# Side-chain substitutions in a minibinder against Helicobacter GemA/Gp16

An isoleucine stood out on one helix of the target, a hydrophobic side chain with aspartates and lysines for neighbors. It belonged to a GemA/Gp16 family phage protein from Helicobacter, and a 73-residue minibinder with two helices was modelled against it. All structures and outcomes described here came from computation, and no affinity was measured.

Target sequence: MTPKQQALKAHLIKVIHTLRGQCGLGDEEVYRGVLQNAYGVRSSKDMELGDLIDFAKKLGYVPPKKDKEKAIFKNATQKQLDTIVGLWEQVARDKSPLALRNFCDKIIKKRPLYLSSLGVKEAQKVILALLEMKKRASVD

Starting binder: MKNLSPENRALFEKGIDDIFAENARKAAAIFAEAEKVPVGSPKFLELAERDFDLEIEFMEKLFNLVDEFRKLQ

Structure prediction before any mutation:
Amino acid sequence: MTPKQQALKAHLIKVIHTLRGQCGLGDEEVYRGVLQNAYGVRSSKDMELGDLIDFAKKLGYVPPKKDKEKAIFKNATQKQLDTIVGLWEQVARDKSPLALRNFCDKIIKKRPLYLSSLGVKEAQKVILALLEMKKRASVD
Amino acid sequence: MKNLSPENRALFEKGIDDIFAENARKAAAIFAEAEKVPVGSPKFLELAERDFDLEIEFMEKLFNLVDEFRKLQ
Repeated sequence: MTPKQQALKAHLIKVIHTLRGQCGLGDEEVYRGVLQNAYGVRSSKDMELGDLIDFAKKLGYVPPKKDKEKAIFKNATQKQLDTIVGLWEQVARDKSPLALRNFCDKIIKKRPLYLSSLGVKEAQKVILALLEMKKRASVD
Repeated sequence: MKNLSPENRALFEKGIDDIFAENARKAAAIFAEAEKVPVGSPKFLELAERDFDLEIEFMEKLFNLVDEFRKLQ
């Protein structure tokens, strides 16, 4: 199993955990019984990728549909994240992770636990703010 | 998918691998273009939207493949 397949498996396990309560599978022994009867396992961590895809769909998980506004707010690209980190190292006086999170809160009004949870538009705003800081620092 | 015949199981696993490989190839092409343009430029944002479209396509292909092979159990 490739690293990308492992990442999708981990994501689907989280999706199933979120959805199981909505589908009457909040009770642990009921949930494990359903998994044992349907897939022959007691934990979603033991499910193969194809079965995770099948089960998530049965619980009502729908792949994201193209939506112009939602697509715009999709997670930031790796290049955007790398750019944020590089600019932050150039302009920040306090380089702690907390300081970067506080800067993001100032710009986009939320404090992300991870930069990867930023949307494309949010990352764009942070990058533009960092570029302005860099420009002002070099004026003189 | 445990009730698939050995032949259909092999086709299913190949289908999974092919969807992941196609996605990796297309994503790499998008990121190669993105390396050539300023972050935050209109072109960069266009590439980011194409990457979002690619993720949607990827998940829909996976769901369709699973549906197809579920019918063969």

That isoleucine, target I53, lay against F63 and V66 of binder helix 2. From helix 1, binder F12 covered target G50 and binder F20 reached target L8 and L49. Salt bridges to target E48, D54, K57 and K66 bordered these contacts. Each step altered the incumbent, meaning the best design so far, and was judged against it.

## Step 1: F20Y + M59F

Binder F20 rested on target K4, Q5, L8 and L49, while M59, in binder helix 2, met target P63. The pair was computed to be unfavorable and was dropped. The variant could not be placed reliably on the target. Either the added hydroxyl or the rigid new ring may have fitted poorly.

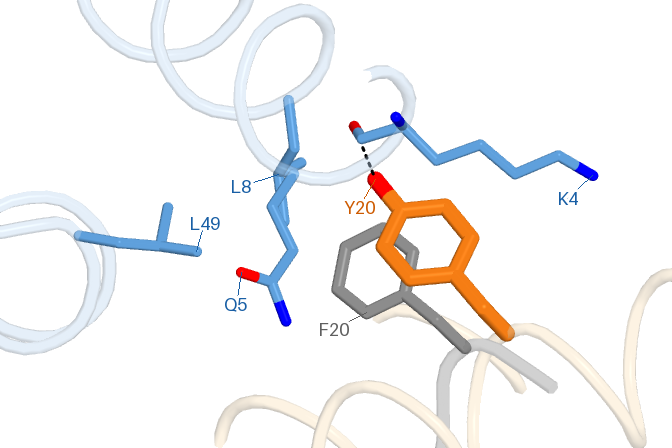
F20Y is shown near target K4, Q5, L8 and L49, with the old side chain gray, the new one orange and target residues blue. In every panel, a dashed line is a polar contact in that particular model; some don't hold up in repeat predictions, and the text doesn't count them.

## Step 2: E35D + V39S

Neither E35 in binder helix 1 nor V39 in the following loop had a consistent target partner. Predicted binding was essentially unchanged, and the starting design stayed. In a shifted pose, binder S39 hydrogen-bonded to target T83 and the backbone of target K79. Such bonds may only have repaid the cost of displacing water.

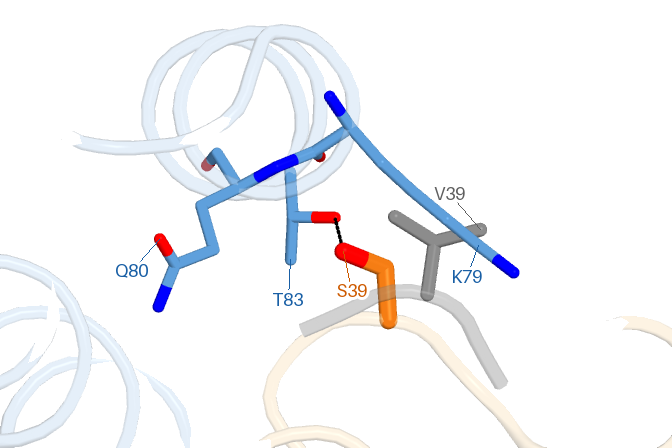
V39S appears beside target K79, Q80 and T83, with the old binder laid onto the new pose.

## Step 3: L62R

L62, in binder helix 2, only grazed target L8 and I53. Arginine was predicted to be strongly deleterious and was rejected. No dependable pose emerged, plausibly because a long, charged side chain suited neither these hydrophobic neighbors nor the binder's own packing.

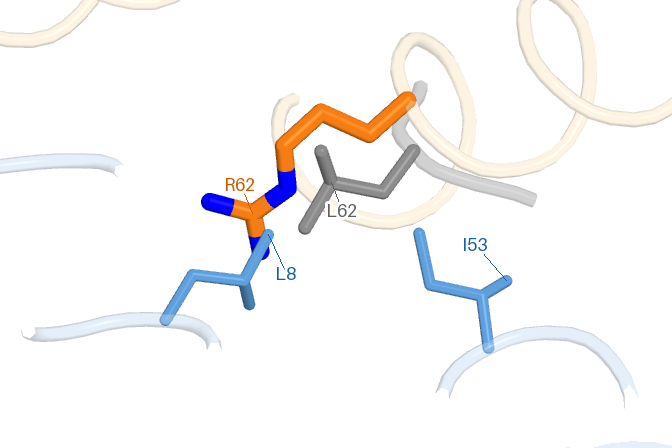
L62R is shown with target L8 and I53.

## Step 4: R9N + E55Q

R9, in binder helix 1, formed a salt bridge with target E48, whereas E55 in helix 2 had no regular contact. The variant underperformed in silico and was set aside. Its placement was uncertain. Removing either charge could have been responsible, and the two effects were not separated.

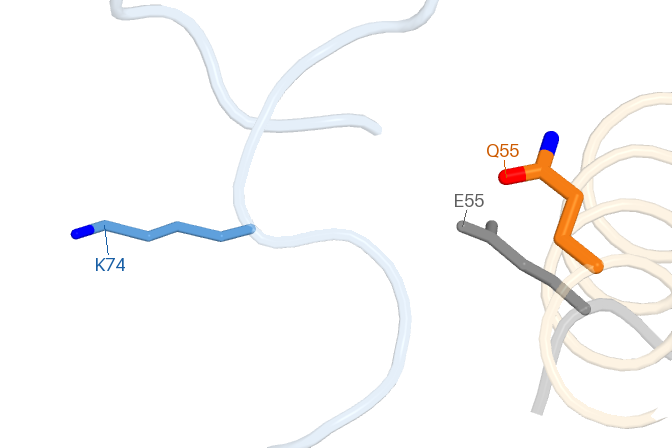
E55Q is shown with target K74.

## Step 5: F20H

Histidine replaced the binder phenyl ring lying against target K4, Q5, L8 and L49. Predicted binding was sharply reduced, so F20 stayed. The model gave no trustworthy pose, but a smaller, polar ring was probably a poor partner for the target's leucines.

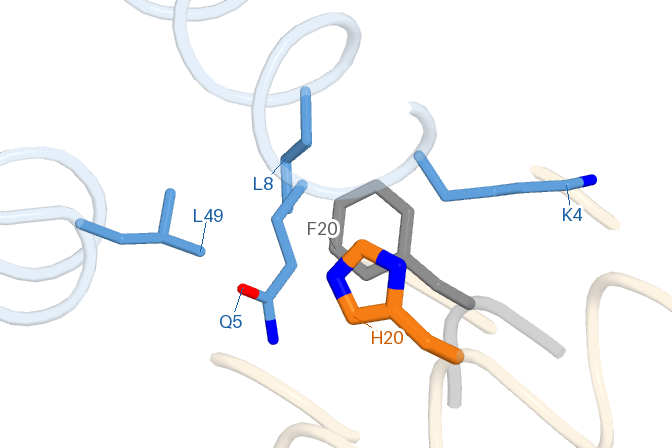
F20H is shown among target K4, Q5, L8 and L49.

## Step 6: L62Y

Binder L62, lightly touching target L8 and I53, next became tyrosine. This was computed to be highly unfavorable and was not kept. Again the complex was poorly defined. Tyrosine and arginine are both larger and more polar than leucine, suggesting a position with little tolerance for bulk or polarity.

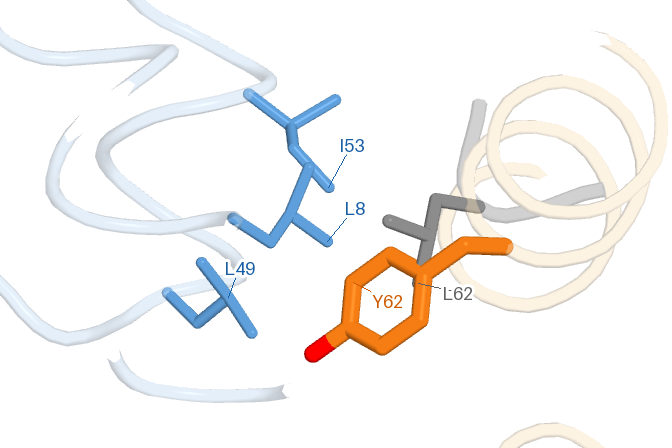
L62Y appears with target L8, L49 and I53.

## Step 7: V66F

V66, in binder helix 2, sat against target I53 and D54. Phenylalanine was expected to reduce affinity greatly, and the starting design remained the incumbent. No clear binding mode was found. Since both residues are hydrophobic, the likelier problem was fitting a large ring between closely apposed helices.

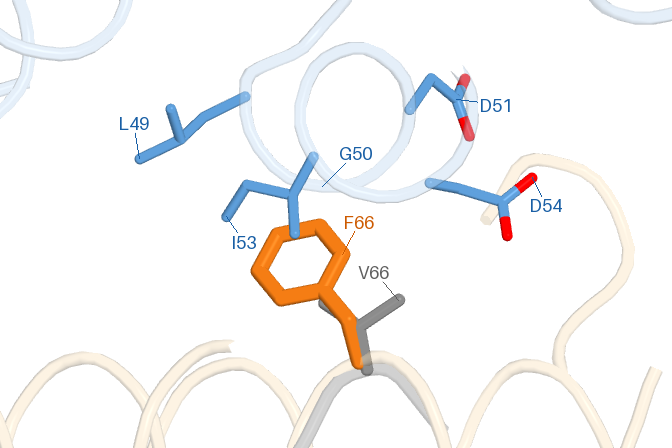
V66F is laid onto the earlier design's pose, near target L49, G50, D51, I53 and D54.

## Step 8: F44E

F44, early in binder helix 2, had no lasting contact with the target. With glutamate there, predicted binding was greatly improved, and this variant became the incumbent.

The pose shifted, bringing binder E44 against target Y114 and into a hydrogen bond with the backbone of target L115. Binder M1 gained contact with target D54, and binder K2 with target N37 and A38. Binder R70 moved away from the like charge of target K58, although binder R9 and D17 lost their links to target E48 and Q5. Replacing an unpartnered hydrophobic ring with a charge may have favored a better overall docking arrangement.

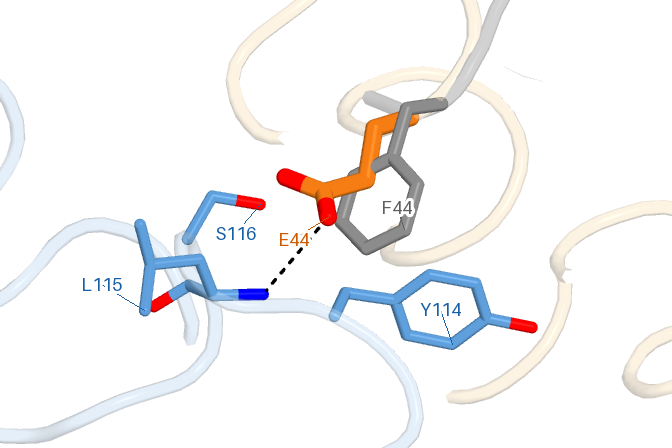
F44E appears with target Y114, L115 and S116, with the old binder laid onto the new pose.

## Step 9: F63A

F63, in binder helix 2, nestled among target I53, K57, Y61 and P63. Trimming it to alanine was predicted to be severely deleterious, so the ring was retained. The variant had no reliable pose. A methyl group presumably could not span the nonpolar surface offered by these residues, including the lysine's hydrocarbon stem.

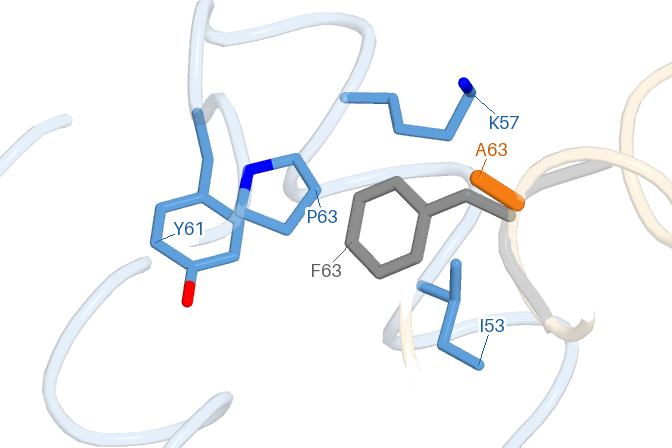
F63A is laid onto the earlier design's pose, beside target I53, K57, Y61 and P63.

## Step 10: F31K

In the incumbent, F31 of binder helix 1 leaned on target L113. Lysine was predicted to be neutral and was not adopted. Binder K31 merely brushed target Y114, which suggested that the original aromatic contact had contributed little.

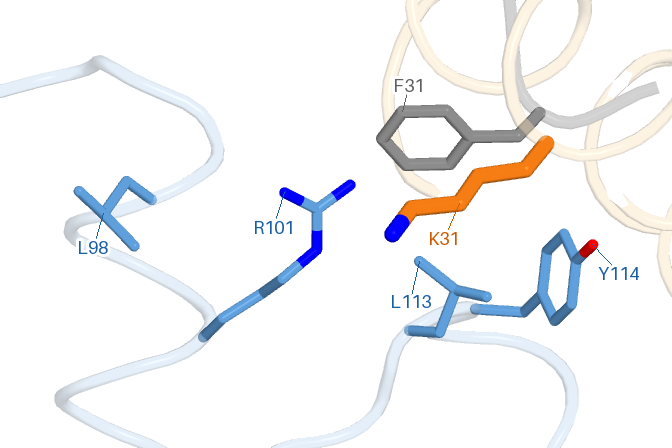
F31K is shown with target L98, R101, L113 and Y114.

## Step 11: F20I

Binder F20, now contacting target K4, Q5 and L49, was exchanged for isoleucine. The variant underperformed in silico by a wide margin and was discarded. Binder I20 still met target K4 and Q5 but no longer reached L49. The pose shifted, separating binder K2 from target N37 and A38 and breaking a salt bridge between binder E55 and target K4. Hydrophobicity alone seemed insufficient without the ring's reach and shape.

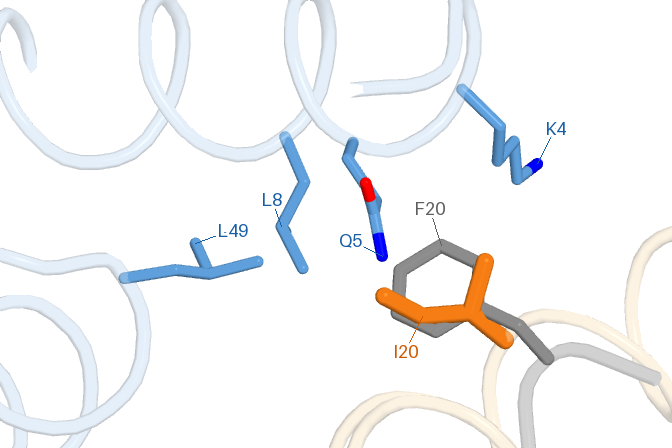
F20I appears with target K4, Q5, L8 and L49.

## Step 12: F63Y

This substitution added a hydroxyl to the binder ring lying among target I53, K57, Y61 and P63. Predicted binding was reduced, and F63 stayed. Binder Y63 kept target I53 and K57 and hydrogen-bonded to the backbone of target Y61, but stopped packing against Y61 and P63. Elsewhere, binder R9, D17 and F20 regained contacts while M1 and K2 lost some. Accommodating the hydroxyl may have cost more in packing than its bond returned.

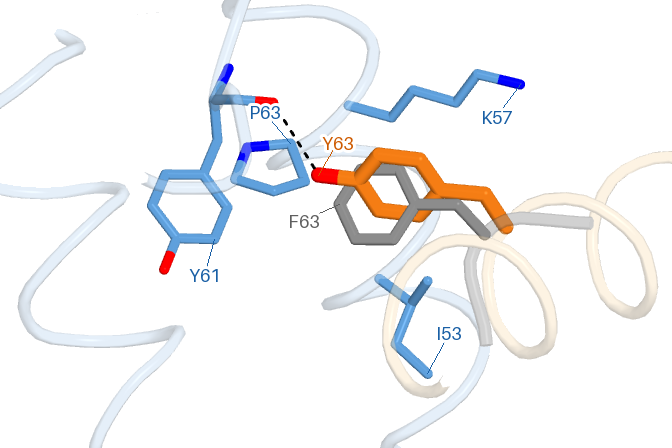
F63Y is shown with target I53, K57, Y61 and P63.

## Step 13: E35I + V39Y

Binder E35 still lacked a stable partner, while binder V39 now touched target P97 and L115. Together the substitutions were computed to be neutral, leaving the incumbent in place.

In a shifted pose, the new tyrosine lay against target L100, R101, C104, P112, Y114 and L115 and hydrogen-bonded to the P112 backbone. Binder I35 skimmed target L98, R101 and L113. The added contacts did not explain the outcome, though losses at binder M1 and K2 may have offset them.

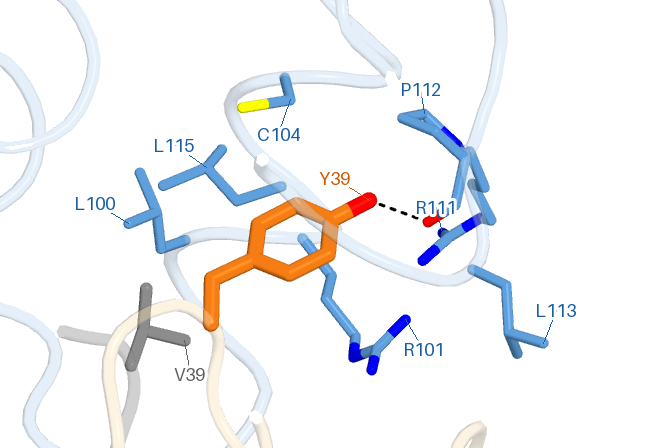
V39Y is shown among target L100, R101, C104, R111, P112, L113 and L115.

## Step 14: E13R + F31E

In binder helix 1, E13 lay at the edge of contact with target E48, and F31 rested on target L113. The pair was expected to enhance affinity and was carried forward with F44E as the new incumbent.

Binder R13 formed a salt bridge with target E48, while binder E31 had no persistent partner. Binder M1 and K2 also gained backbone hydrogen bonds to target A38, although binder F58 and M59 left target L8. Turning repulsion into attraction at position 13 was a plausible explanation, but neither substitution was tested alone.

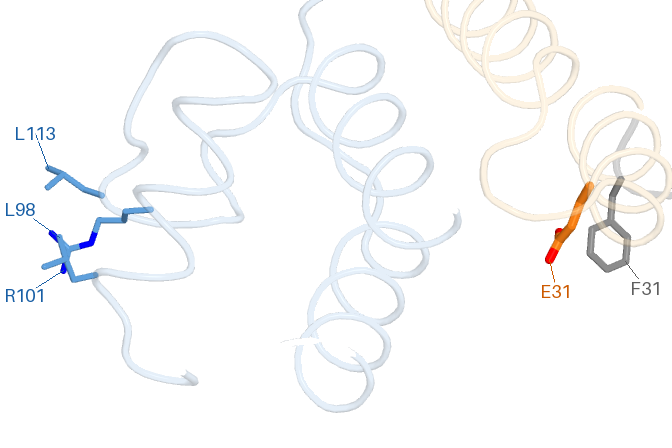
F31E is shown with target L98, R101 and L113.

## Step 15: G40A

G40, in the binder's connecting loop, hydrogen-bonded through its backbone to target Q124. Alanine left predicted binding about the same and was not retained. Binder A40 touched target L81 instead, and binder E44 gained hydrogen bonds to target S116. This region appeared able to trade partners at little cost.

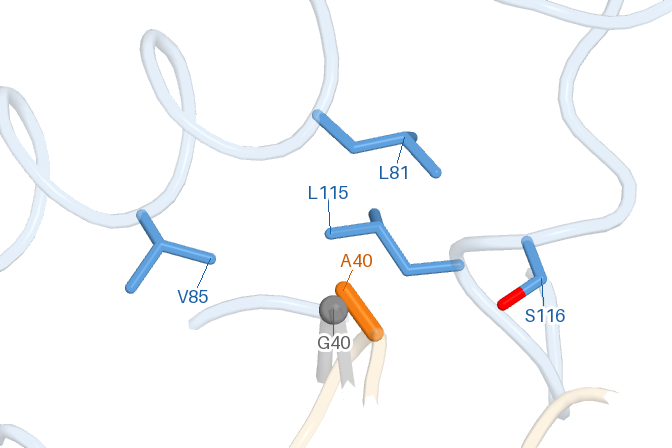
G40A appears near target L81, V85, L115 and S116, with the old binder laid onto the new pose.

## Step 16: I16L + L62I

I16, in binder helix 1, made glancing contact with target Q5, L49 and G50, and binder L62 pressed on target I53. These exchanges between isomers were predicted to be strongly deleterious, and the incumbent stood. Binder L16 had no consistent contact, while I62 still met target I53. Among other rearrangements, binder M1 lost its links to target A38 and D54. Altered branching may have disturbed packing at either position or both.

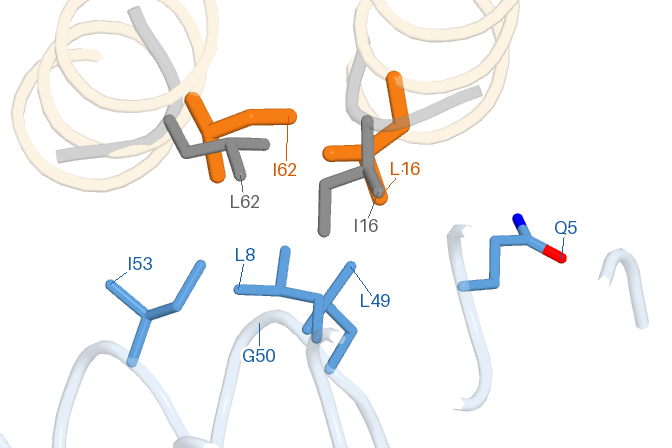
L62I + I16L is shown with target Q5, L8, L49, G50 and I53.

## The resulting design: E13R + F31E + F44E

The best design came from step 14 and far outperformed the starting binder in silico.

Final binder: MKNLSPENRALFRKGIDDIFAENARKAAAIEAEAEKVPVGSPKELELAERDFDLEIEFMEKLFNLVDEFRKLQ

Its interface was modelled with confidence. Binder L62, F63 and V66 converged on target I53, and binder R9 and R13 both paired with target E48. Binder E44 now lay against target Q80, so its predicted benefit probably did not depend on the particular contacts seen in step 8.

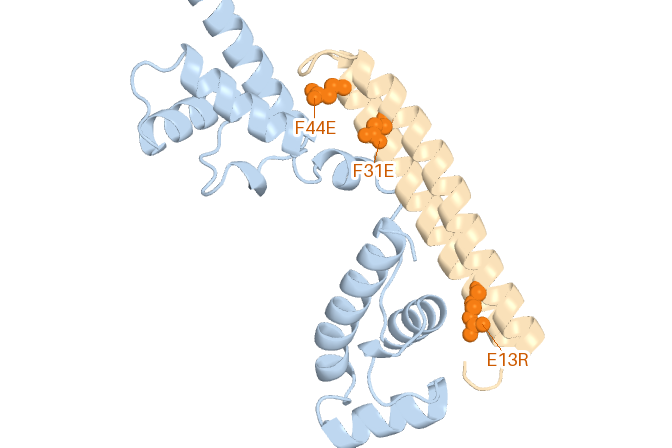
The final complex is shown with the target pale blue, the binder pale orange and side chains that differ from the start as orange spheres.

## What this target wanted from a binder

The predictions favored closely fitted hydrophobic side chains: phenylalanine at binder position 20 for target L8 and L49, and another at 63 for target I53, K57, Y61 and P63. Leucine at binder position 62 and a compact valine at 66 completed the packing. Smaller or more polar replacements for the rings, and bulkier residues at 62 or 66, were changes to avoid, as was the combined isomer swap at 16 and 62.

Around this center, the favored design matched charges, with binder arginines at 9, 13 and 70 facing target E48, D51 and D54, and binder E55 and D67 facing target K4 and K57. Glutamate was strongly preferred to phenylalanine at binder position 44. Extra contacts around binder positions 35, 39 and 40 brought no predicted gain.